A minibinder on the surface of TcpC

The binder, a chain of 76 residues, covers a surface of the conjugative transposon protein TcpC from Eubacteriales that combines exposed strands, an aromatic patch and loops bearing both polar and nonpolar side chains. All structures and outcomes here are computed predictions of binding, a model's judgement rather than a measurement.

Target sequence: MLRRYKNFTAIDTHTVHEKEIIQLRLNDTNGIENFVKNFAKAYYSWDTSKEAIEARTTEISKYLTKELQDLNSDTIRTDIPNSATVTNVLVWNVKQSGTDDFTVAYEVDQQVKEGEQTQAVIENYTVTVHVDKGGAMVITQNPTLVLHKDDNWKIVE

Starting binder: QRIAFFRFDYEGVSPKEALRRIIRALPMLRREDIREAKAIEDDPEKARRLIELLQEKAGEMSPGEVFRWALEELSQ

The predicted pose of the binder on its target:
């Protein structure tokens, strides 16, 4: 049993610089993970009343650039047949994709309701998070839906 | 920076299954647009083309706008 679960880090004899880079990324990612989880709880939950639509728009705007706020505005939307509630968010990967930019891969579990029907929906997404010098975070890429069978991109190296 | 919001694995996901997952995953799509998309889902060429159109403009329009636009483009 235990031999199948041996930790790669026990054999890591690479340079100190590589270990320092990995440690810095780990220390920086807790805030990014929480930021994305809170965003996803709001973004992937919706209801059909005007009040719910406005509340969702206000809440998700806290996470988005102005450009993305405008892109995701639904102030005139009517005739939406369903509602959704997030039941879980699991961040699989936080990868630095630029000096101050991180690509975050995550899973969202939802219950989607239409009439009397309720359906469990599990899908995977990515966003890009920019972290400024003061530590403030903002999403700079609209969520990307990832459709594939193989979840090997979820494995953190 | 804007990037397409989905990918396919041709061995793992059919155009019909991909379209159904997109419809379920995108927030706050309009009933009429969902109905039109479902009406073509059994035609793999139309389903694939609709998904391609959605990918092309996803970063330039809201989910509802890109869906309406893509359905209109498909009808030409």
């Amino acid at each position: 049993m235990l031999r199948r679960y041996k930790n790669f880090t026990a054999i890591d004899t690479h340079t100190v610089h590589e270990k320092e880079i990995i440690q810095l990324r780990l220390n920086d990612t807790n805030g990014i993970e929480n930021f994305v989880k809170n965003f996803a709880k709001a973004y992937y939950s919706w209801d059909t009343s005007k009040e719910a639509i406005e509340a969702r728009t206000t809440e998700i705007s806290k996470y988005l650039t102005k450009e993305l706020q405008d892109l995701n505005s639904d102030t005139i939307r009517t005739d939406i047949p369903n509602s959704a509630t997030v039941t879980n968010v699991l961040v699989w990967n936080v990868k630095q994709s630029g000096t101050d930019d991180f690509t975050v891969a995550y899973e969202v579990d939802q219950q989607v309701k239409e009439g009397e029907q309720t359906q469990a929906v599990i899908e995977n997404y990515t966003v890009t998070v920019h972290v400024d010098k003061g530590g403030a975070m903002v999403i700079t890429q609209n969520p990307t839906l990832v459709l594939h069978k193989d979840d090997n991109w979820k494995i953190v190296e | 920076q804007r990037i397409a919001f989905f990918r396919f694995d041709y061995e793992g996901v059919s155009p019909k299954e991909a379209l159904r997952r997109i419809i379920r995953a995108l927030p706050m799509l309009r009933r009429e647009d969902i109905r039109e998309a479902k009406a073509i889902e059994d035609d793999p060429e139309k389903a694939r083309r609709l998904i391609e159109l959605l990918q092309e403009k996803a970063g330039e329009m809201s989910p509802g706008e890109v869906f309406r636009w893509a359905l209109e483009e498909l009808s030409q």

At the outset, the binder's Pro27 and Met28 rest on the target around Trp46, while its Arg21 and Arg31 form salt bridges with the target's Glu123 and Asp79. Each step mutates the running best binder and is compared with it.

The first step puts isoleucine in place of Leu29 and phenylalanine in place of Arg30, and it ranks lower. Both loop residues only graze the target near Pro81. The variant has no reliable pose, and such light contacts do not explain the loss.

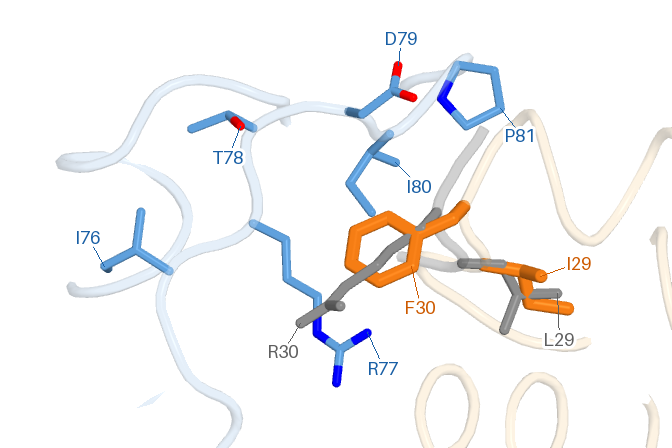
Isoleucine for Leu29 and phenylalanine for Arg30 near the target's Asp79, Ile80 and Pro81, with old side chains gray, new ones orange and target residues blue. In every panel, a dashed line is a polar contact in that particular model; only those that persist from model to model count as bonds in the text.

With serine in place of Gln1, arginine in place of Phe6 and isoleucine in place of Pro27, the design scores below the running best. Gln1 has no stable partner, but Phe6 lies on the target's Leu145 and Leu147, and Pro27 on its Tyr43 and Trp46. The new pose is uncertain; either nonpolar contact may be missed.

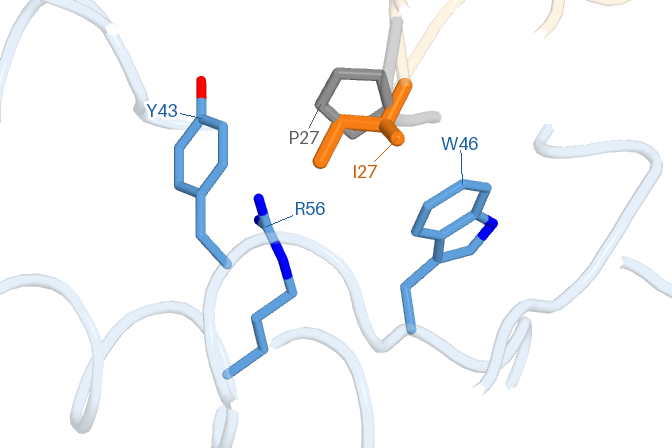
Isoleucine for Pro27, by the target's Tyr43, Trp46 and Arg56.

Glutamine in place of Pro27 and tyrosine in place of Met28 rank far lower, with no dependable pose. Met28 nestles among the target's Trp46, Ile53, Arg56 and Ile80. A rigid ring may fit there poorly, and glutamine probably covers the neighbouring aromatics less well than proline.

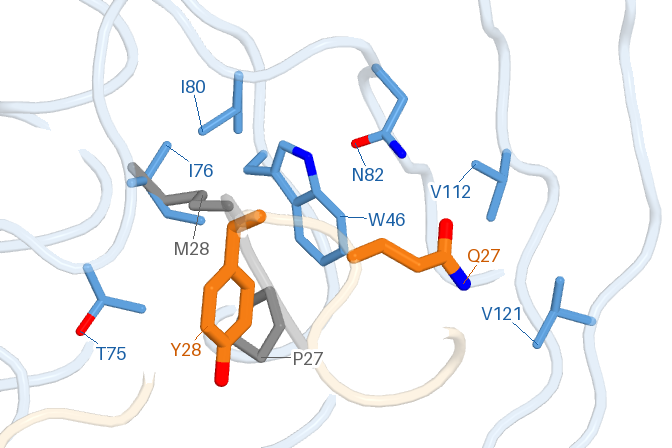
Tyrosine for Met28 and glutamine for Pro27, near the target's Trp46 and Ile80.

Asparagine in place of Arg21, with glutamate in place of Met28, also scores far below the running best. The model cannot place this variant with confidence. It gives up the first helix's salt bridge to the target's Glu123 and brings a charge to a largely nonpolar pocket, and either could be costly.

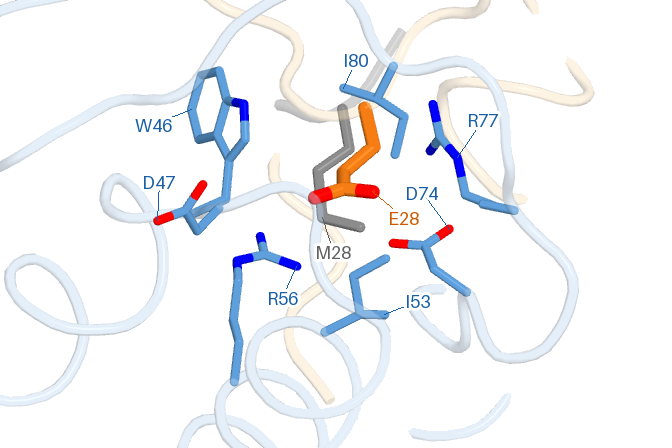
Glutamate for Met28, laid onto the earlier pose by the target's Trp46, Ile53 and Ile80.

The next step has tyrosine in place of Arg2, leucine in place of Met28 and isoleucine in place of Leu29. It ranks higher and becomes the running best. Leu28 keeps the target's Trp46, Ile53 and Ile80, while the target's Arg56 now meets the binder's Pro27. Tyr2 finds no lasting contact and Ile29 remains peripheral. Leucine plausibly suits the pocket, though the credit cannot be divided.

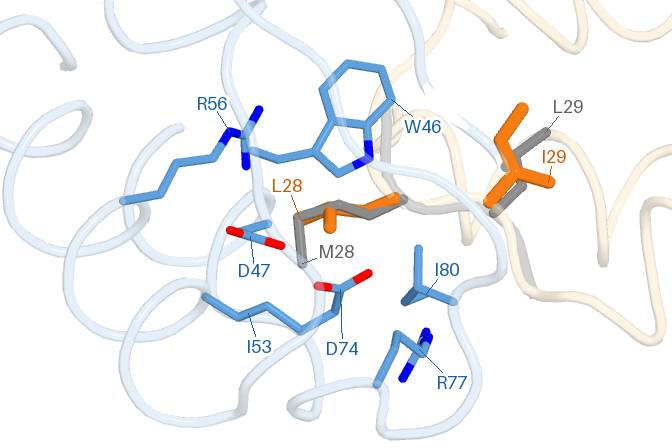
Leucine for Met28 and isoleucine for Leu29, near the target's Trp46, Ile53, Arg56 and Ile80.

Tyrosine in place of Arg7 and alanine in place of Ser62 leave the design ranked far lower, its pose unresolved. In their loops, Arg7 has no regular partner and Ser62 only brushes the target around Asn72, so the contacts offer no explanation.

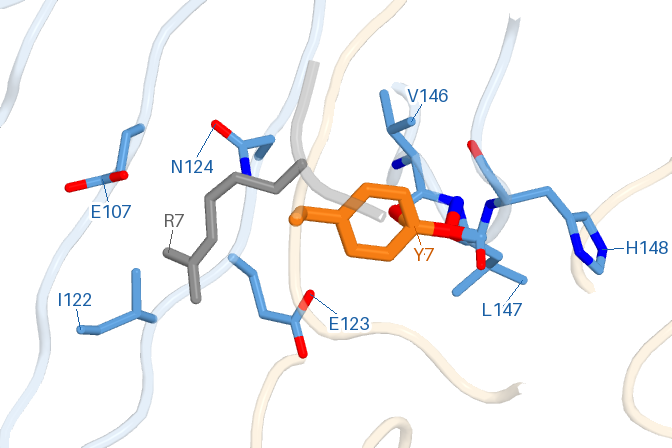
Tyrosine for Arg7, near the target's Glu107, Asn124 and His148.

Glycine in place of Phe5, together with lysine in place of Arg24, scores above the running best and is carried forward. Phe5 has no steady contact by this stage, and glycine just reaches the target's Thr144. In the first helix, Lys24 adds a hydrogen bond to the packing that arginine makes with the target's Gln119. The pose shifts, and the binder's Gly59 gains a backbone hydrogen bond with the target's Asn142. Either new bond may contribute.

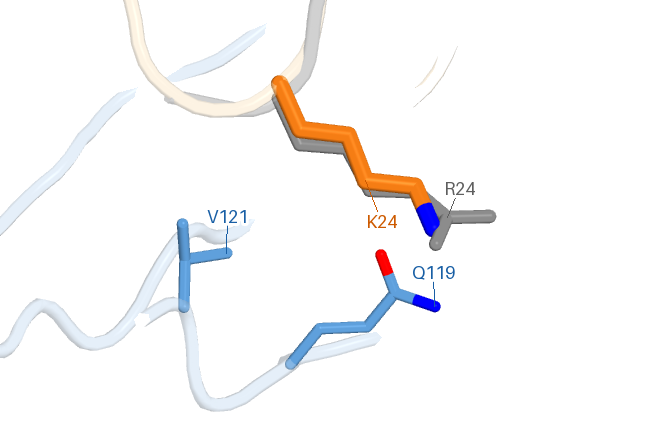
Lysine for Arg24, beside the target's Gln119 and Val121.

A variant with proline in place of Lys24, methionine in place of Leu28 and aspartate in place of Arg35 ranks far lower. In a shifted pose, Pro24 leaves the target's Gln119 for Val121. Met28 keeps leucine's partners, and position 35 stays clear of the target. Proline is the likely cause, since it cannot donate a hydrogen bond and tends to disrupt helices.

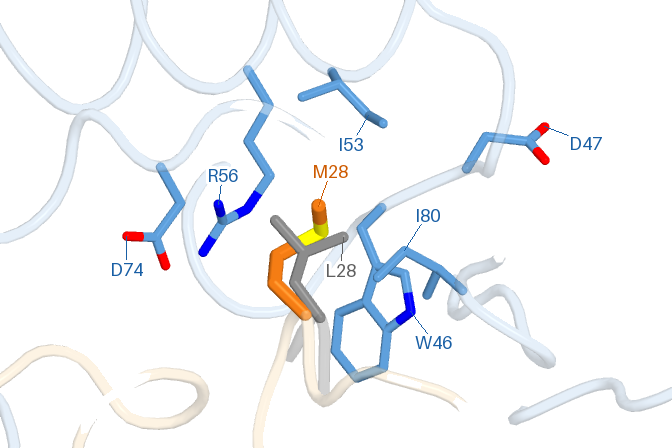
Methionine for Leu28, among the target's Trp46, Ile53 and Ile80.

Leucine in place of Phe6, proline in place of Arg7 and serine in place of Pro27 score far below the running best, and no convincing pose emerges. Of the three original residues, only Pro27 holds the target at this point, through Tyr43, Trp46 and Arg56. Small, polar serine probably cannot replace that packing, though proline at 7 may also distort its loop.

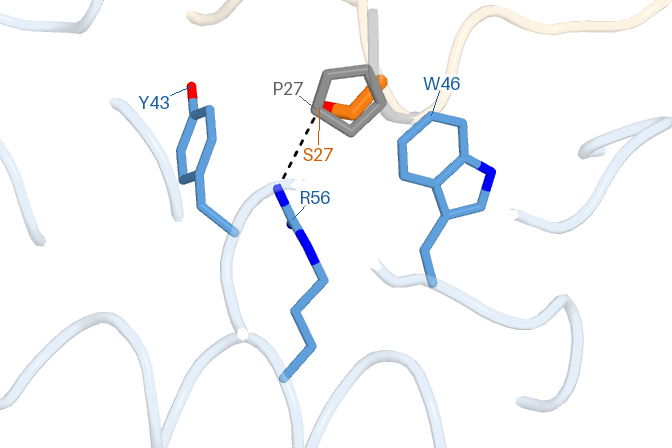
Serine for Pro27, facing the target's Tyr43, Trp46 and Arg56.

Proline in place of Lys24 and methionine in place of Leu28, now with Arg35 retained, again rank far lower. The earlier drop therefore does not require Asp35. The binder moves, Pro24 loses the hydrogen bond to the target's Gln119, and Met28 trades the target's Ile80 for a backbone bond to Arg77. New backbone bonds to the target's Leu145 evidently do not compensate.

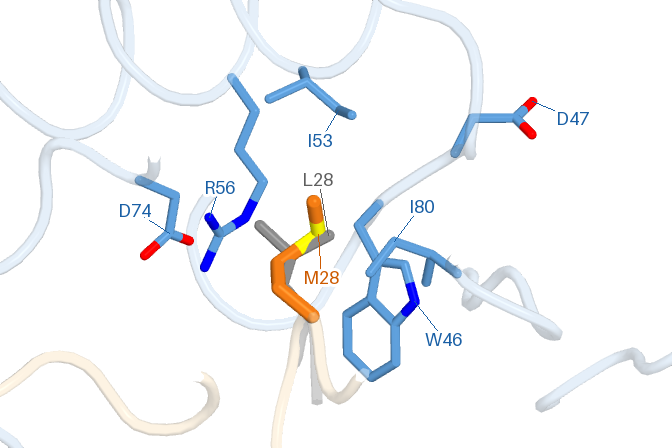
Methionine for Leu28, with the target's Trp46, Ile53, Arg56 and Ile80.

With tryptophan in place of Ile3 and serine in place of Arg7, the design ranks lower. In the opening loop, Trp3 adds the target's Thr128 to an existing contact with Thr103, and Ser7 hydrogen bonds to the target's His148. The binder's Pro63, however, leaves the target's Tyr43. Added contacts alone are a poor guide here.

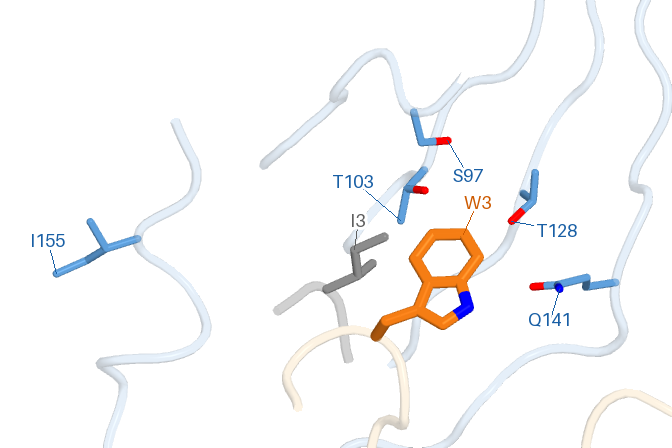
Tryptophan for Ile3, near the target's Thr103 and Thr128.

Leucine in place of Phe6 and alanine in place of Gly59 score about level with the running best, which stays. Leu6 skims the target's Thr144, and Ala59 loses the backbone bond to the target's Asn142. That bond seems dispensable here, as does the binder's Pro63 contact with the target's Tyr43, which also goes.

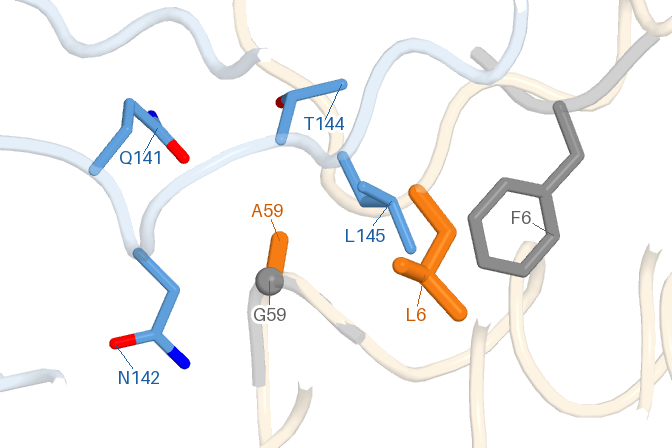
Leucine for Phe6 and alanine for Gly59 by the target's Asn142 and Thr144, with the old binder laid onto the new pose.

Aspartate in place of Arg7 and tyrosine in place of Arg21 rank far lower. Position 7 still has no steady partner. In an altered pose, Tyr21 lies against the target's Arg3, and the salt bridge to the target's Glu123 is gone. As with asparagine, losing the positive charge is a plausible cause, though neither mutation is tested alone.

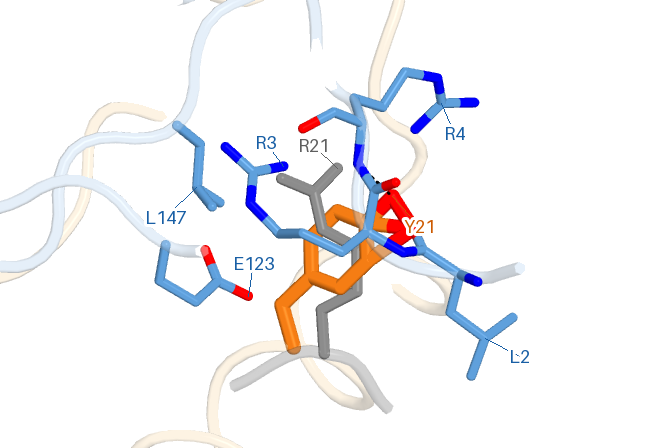
Tyrosine for Arg21, near the target's Arg3, Glu123 and Leu147.

Another step puts glycine in place of Ala25, methionine in place of Arg31 and aspartate in place of Glu60, and scores far below the running best. Gly25 loses alanine's packing on the target's Glu123, and its backbone bond moves from the target's Gln110 to Tyr125. In the second helix, Met31 gives up both the salt bridge and the backbone bond to the target's Asp79, while Asp60 loses only faint contacts. The binder shifts and its Arg21 salt bridge breaks too, so several losses probably add up.

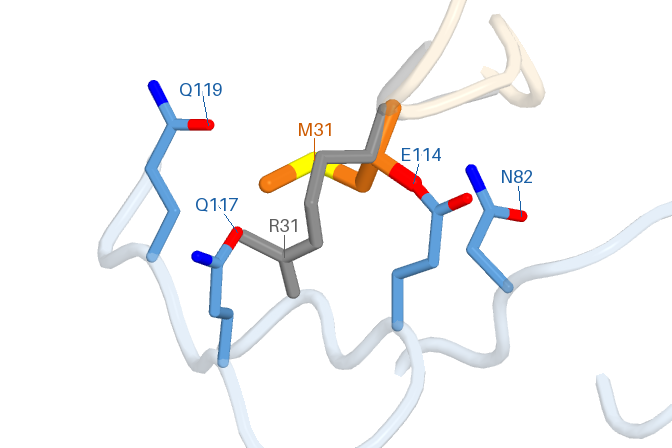
Methionine for Arg31 near the target's Asn82, Glu114 and Gln119, with the old binder laid onto the new pose.

Tyrosine in place of Phe6, alone, ranks higher and becomes the running best. Where phenylalanine has no stable contact, tyrosine lies against the target's Trp92, Val146 and Lys149 and hydrogen bonds to the backbone of His148 and Lys149. The pose changes, and the added hydroxyl may help the loop settle there.

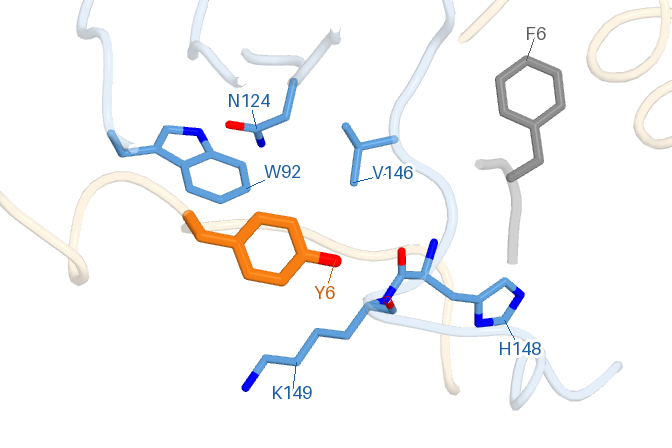
Tyrosine for Phe6 by the target's Trp92, Val146, His148 and Lys149, with the old binder laid onto the new pose.

Alanine in place of Tyr10, also alone, scores below the running best. This loop tyrosine hydrogen bonds to the target's Glu123, packs against Leu147 and Trp153, and pairs its backbone with Leu147. Alanine keeps none of this as the binder shifts, suggesting that the side chain also holds the backbone in position.

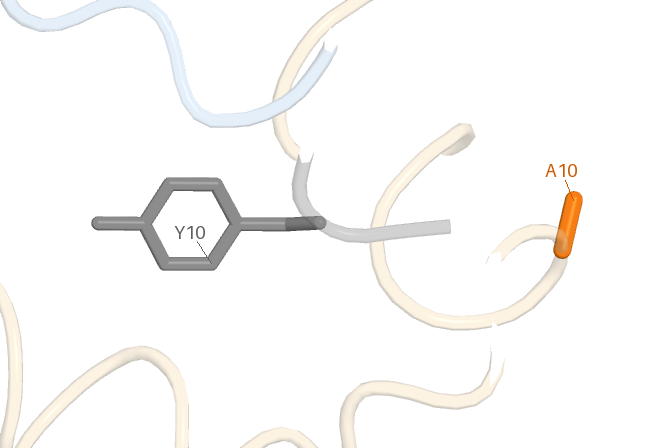
Alanine for Tyr10, with the old binder laid onto the new pose and no target residue near enough to draw.

Phenylalanine in place of Tyr6 and leucine in place of Lys38 rank higher, and both are kept. Phe6 lacks tyrosine's hydrogen bonds but rests on the target's Asn124, Val146, His148 and Lys149, so the hydroxyl is not essential. Leu38 is the only difference from the lower-ranked running best that preceded Tyr6. Since it sits in the second helix with no steady target contact, its benefit is presumably indirect.

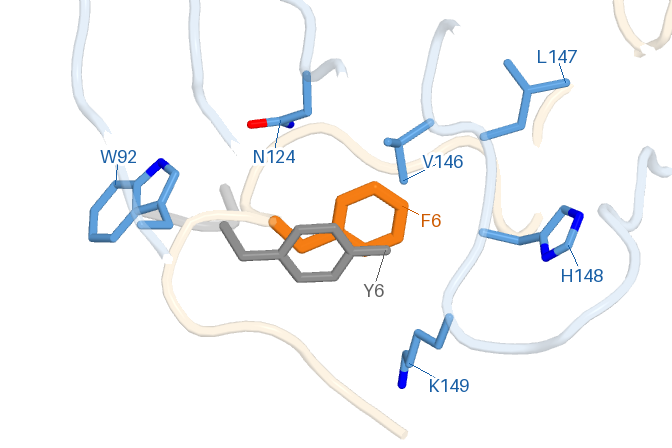
Phenylalanine for Tyr6, among the target's Asn124, Val146, His148 and Lys149.

This design is the overall best, ranking far higher than the start with a confidently predicted interface. It carries Tyr2, Gly5, Lys24, Leu28, Ile29 and Leu38.

Final binder: QYIAGFRFDYEGVSPKEALRRIIKALPLIRREDIREALAIEDDPEKARRLIELLQEKAGEMSPGEVFRWALEELSQ

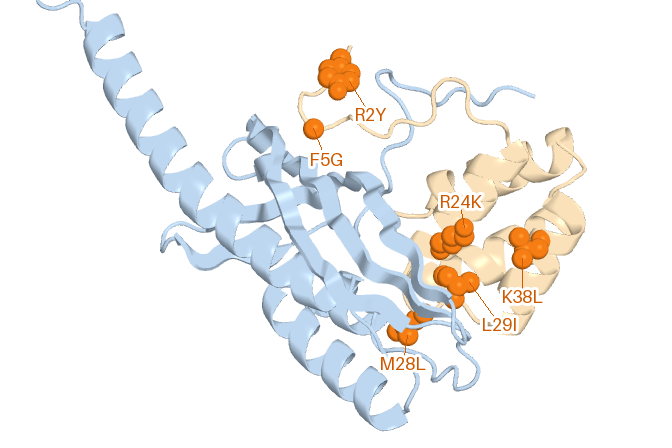
The final complex, with the target pale blue, the binder pale orange and side chains that differ from the start as orange spheres.

The predictions favor a binder with compact nonpolar residues, Pro27 and Leu28, on the target's Tyr43, Trp46, Ile53 and Ile80. Around them, they favor arginines at binder positions 21 and 31 for the target's Glu123 and Asp79, and a lysine at 24 to hydrogen bond with the target's Gln119. The opening loop does best with an aromatic ring at 6 against the target's Val146 and Lys149, tyrosine at 10 for the target's Glu123 and Leu147, and Arg7, which finally pairs with the target's Glu107.

The clearest thing to avoid is trimming Tyr10 to alanine. The predictions also disfavor proline at 24, glutamate or tyrosine at 28, and replacing Pro27 or any of those three arginines, although these warnings all come from mutations made in combination.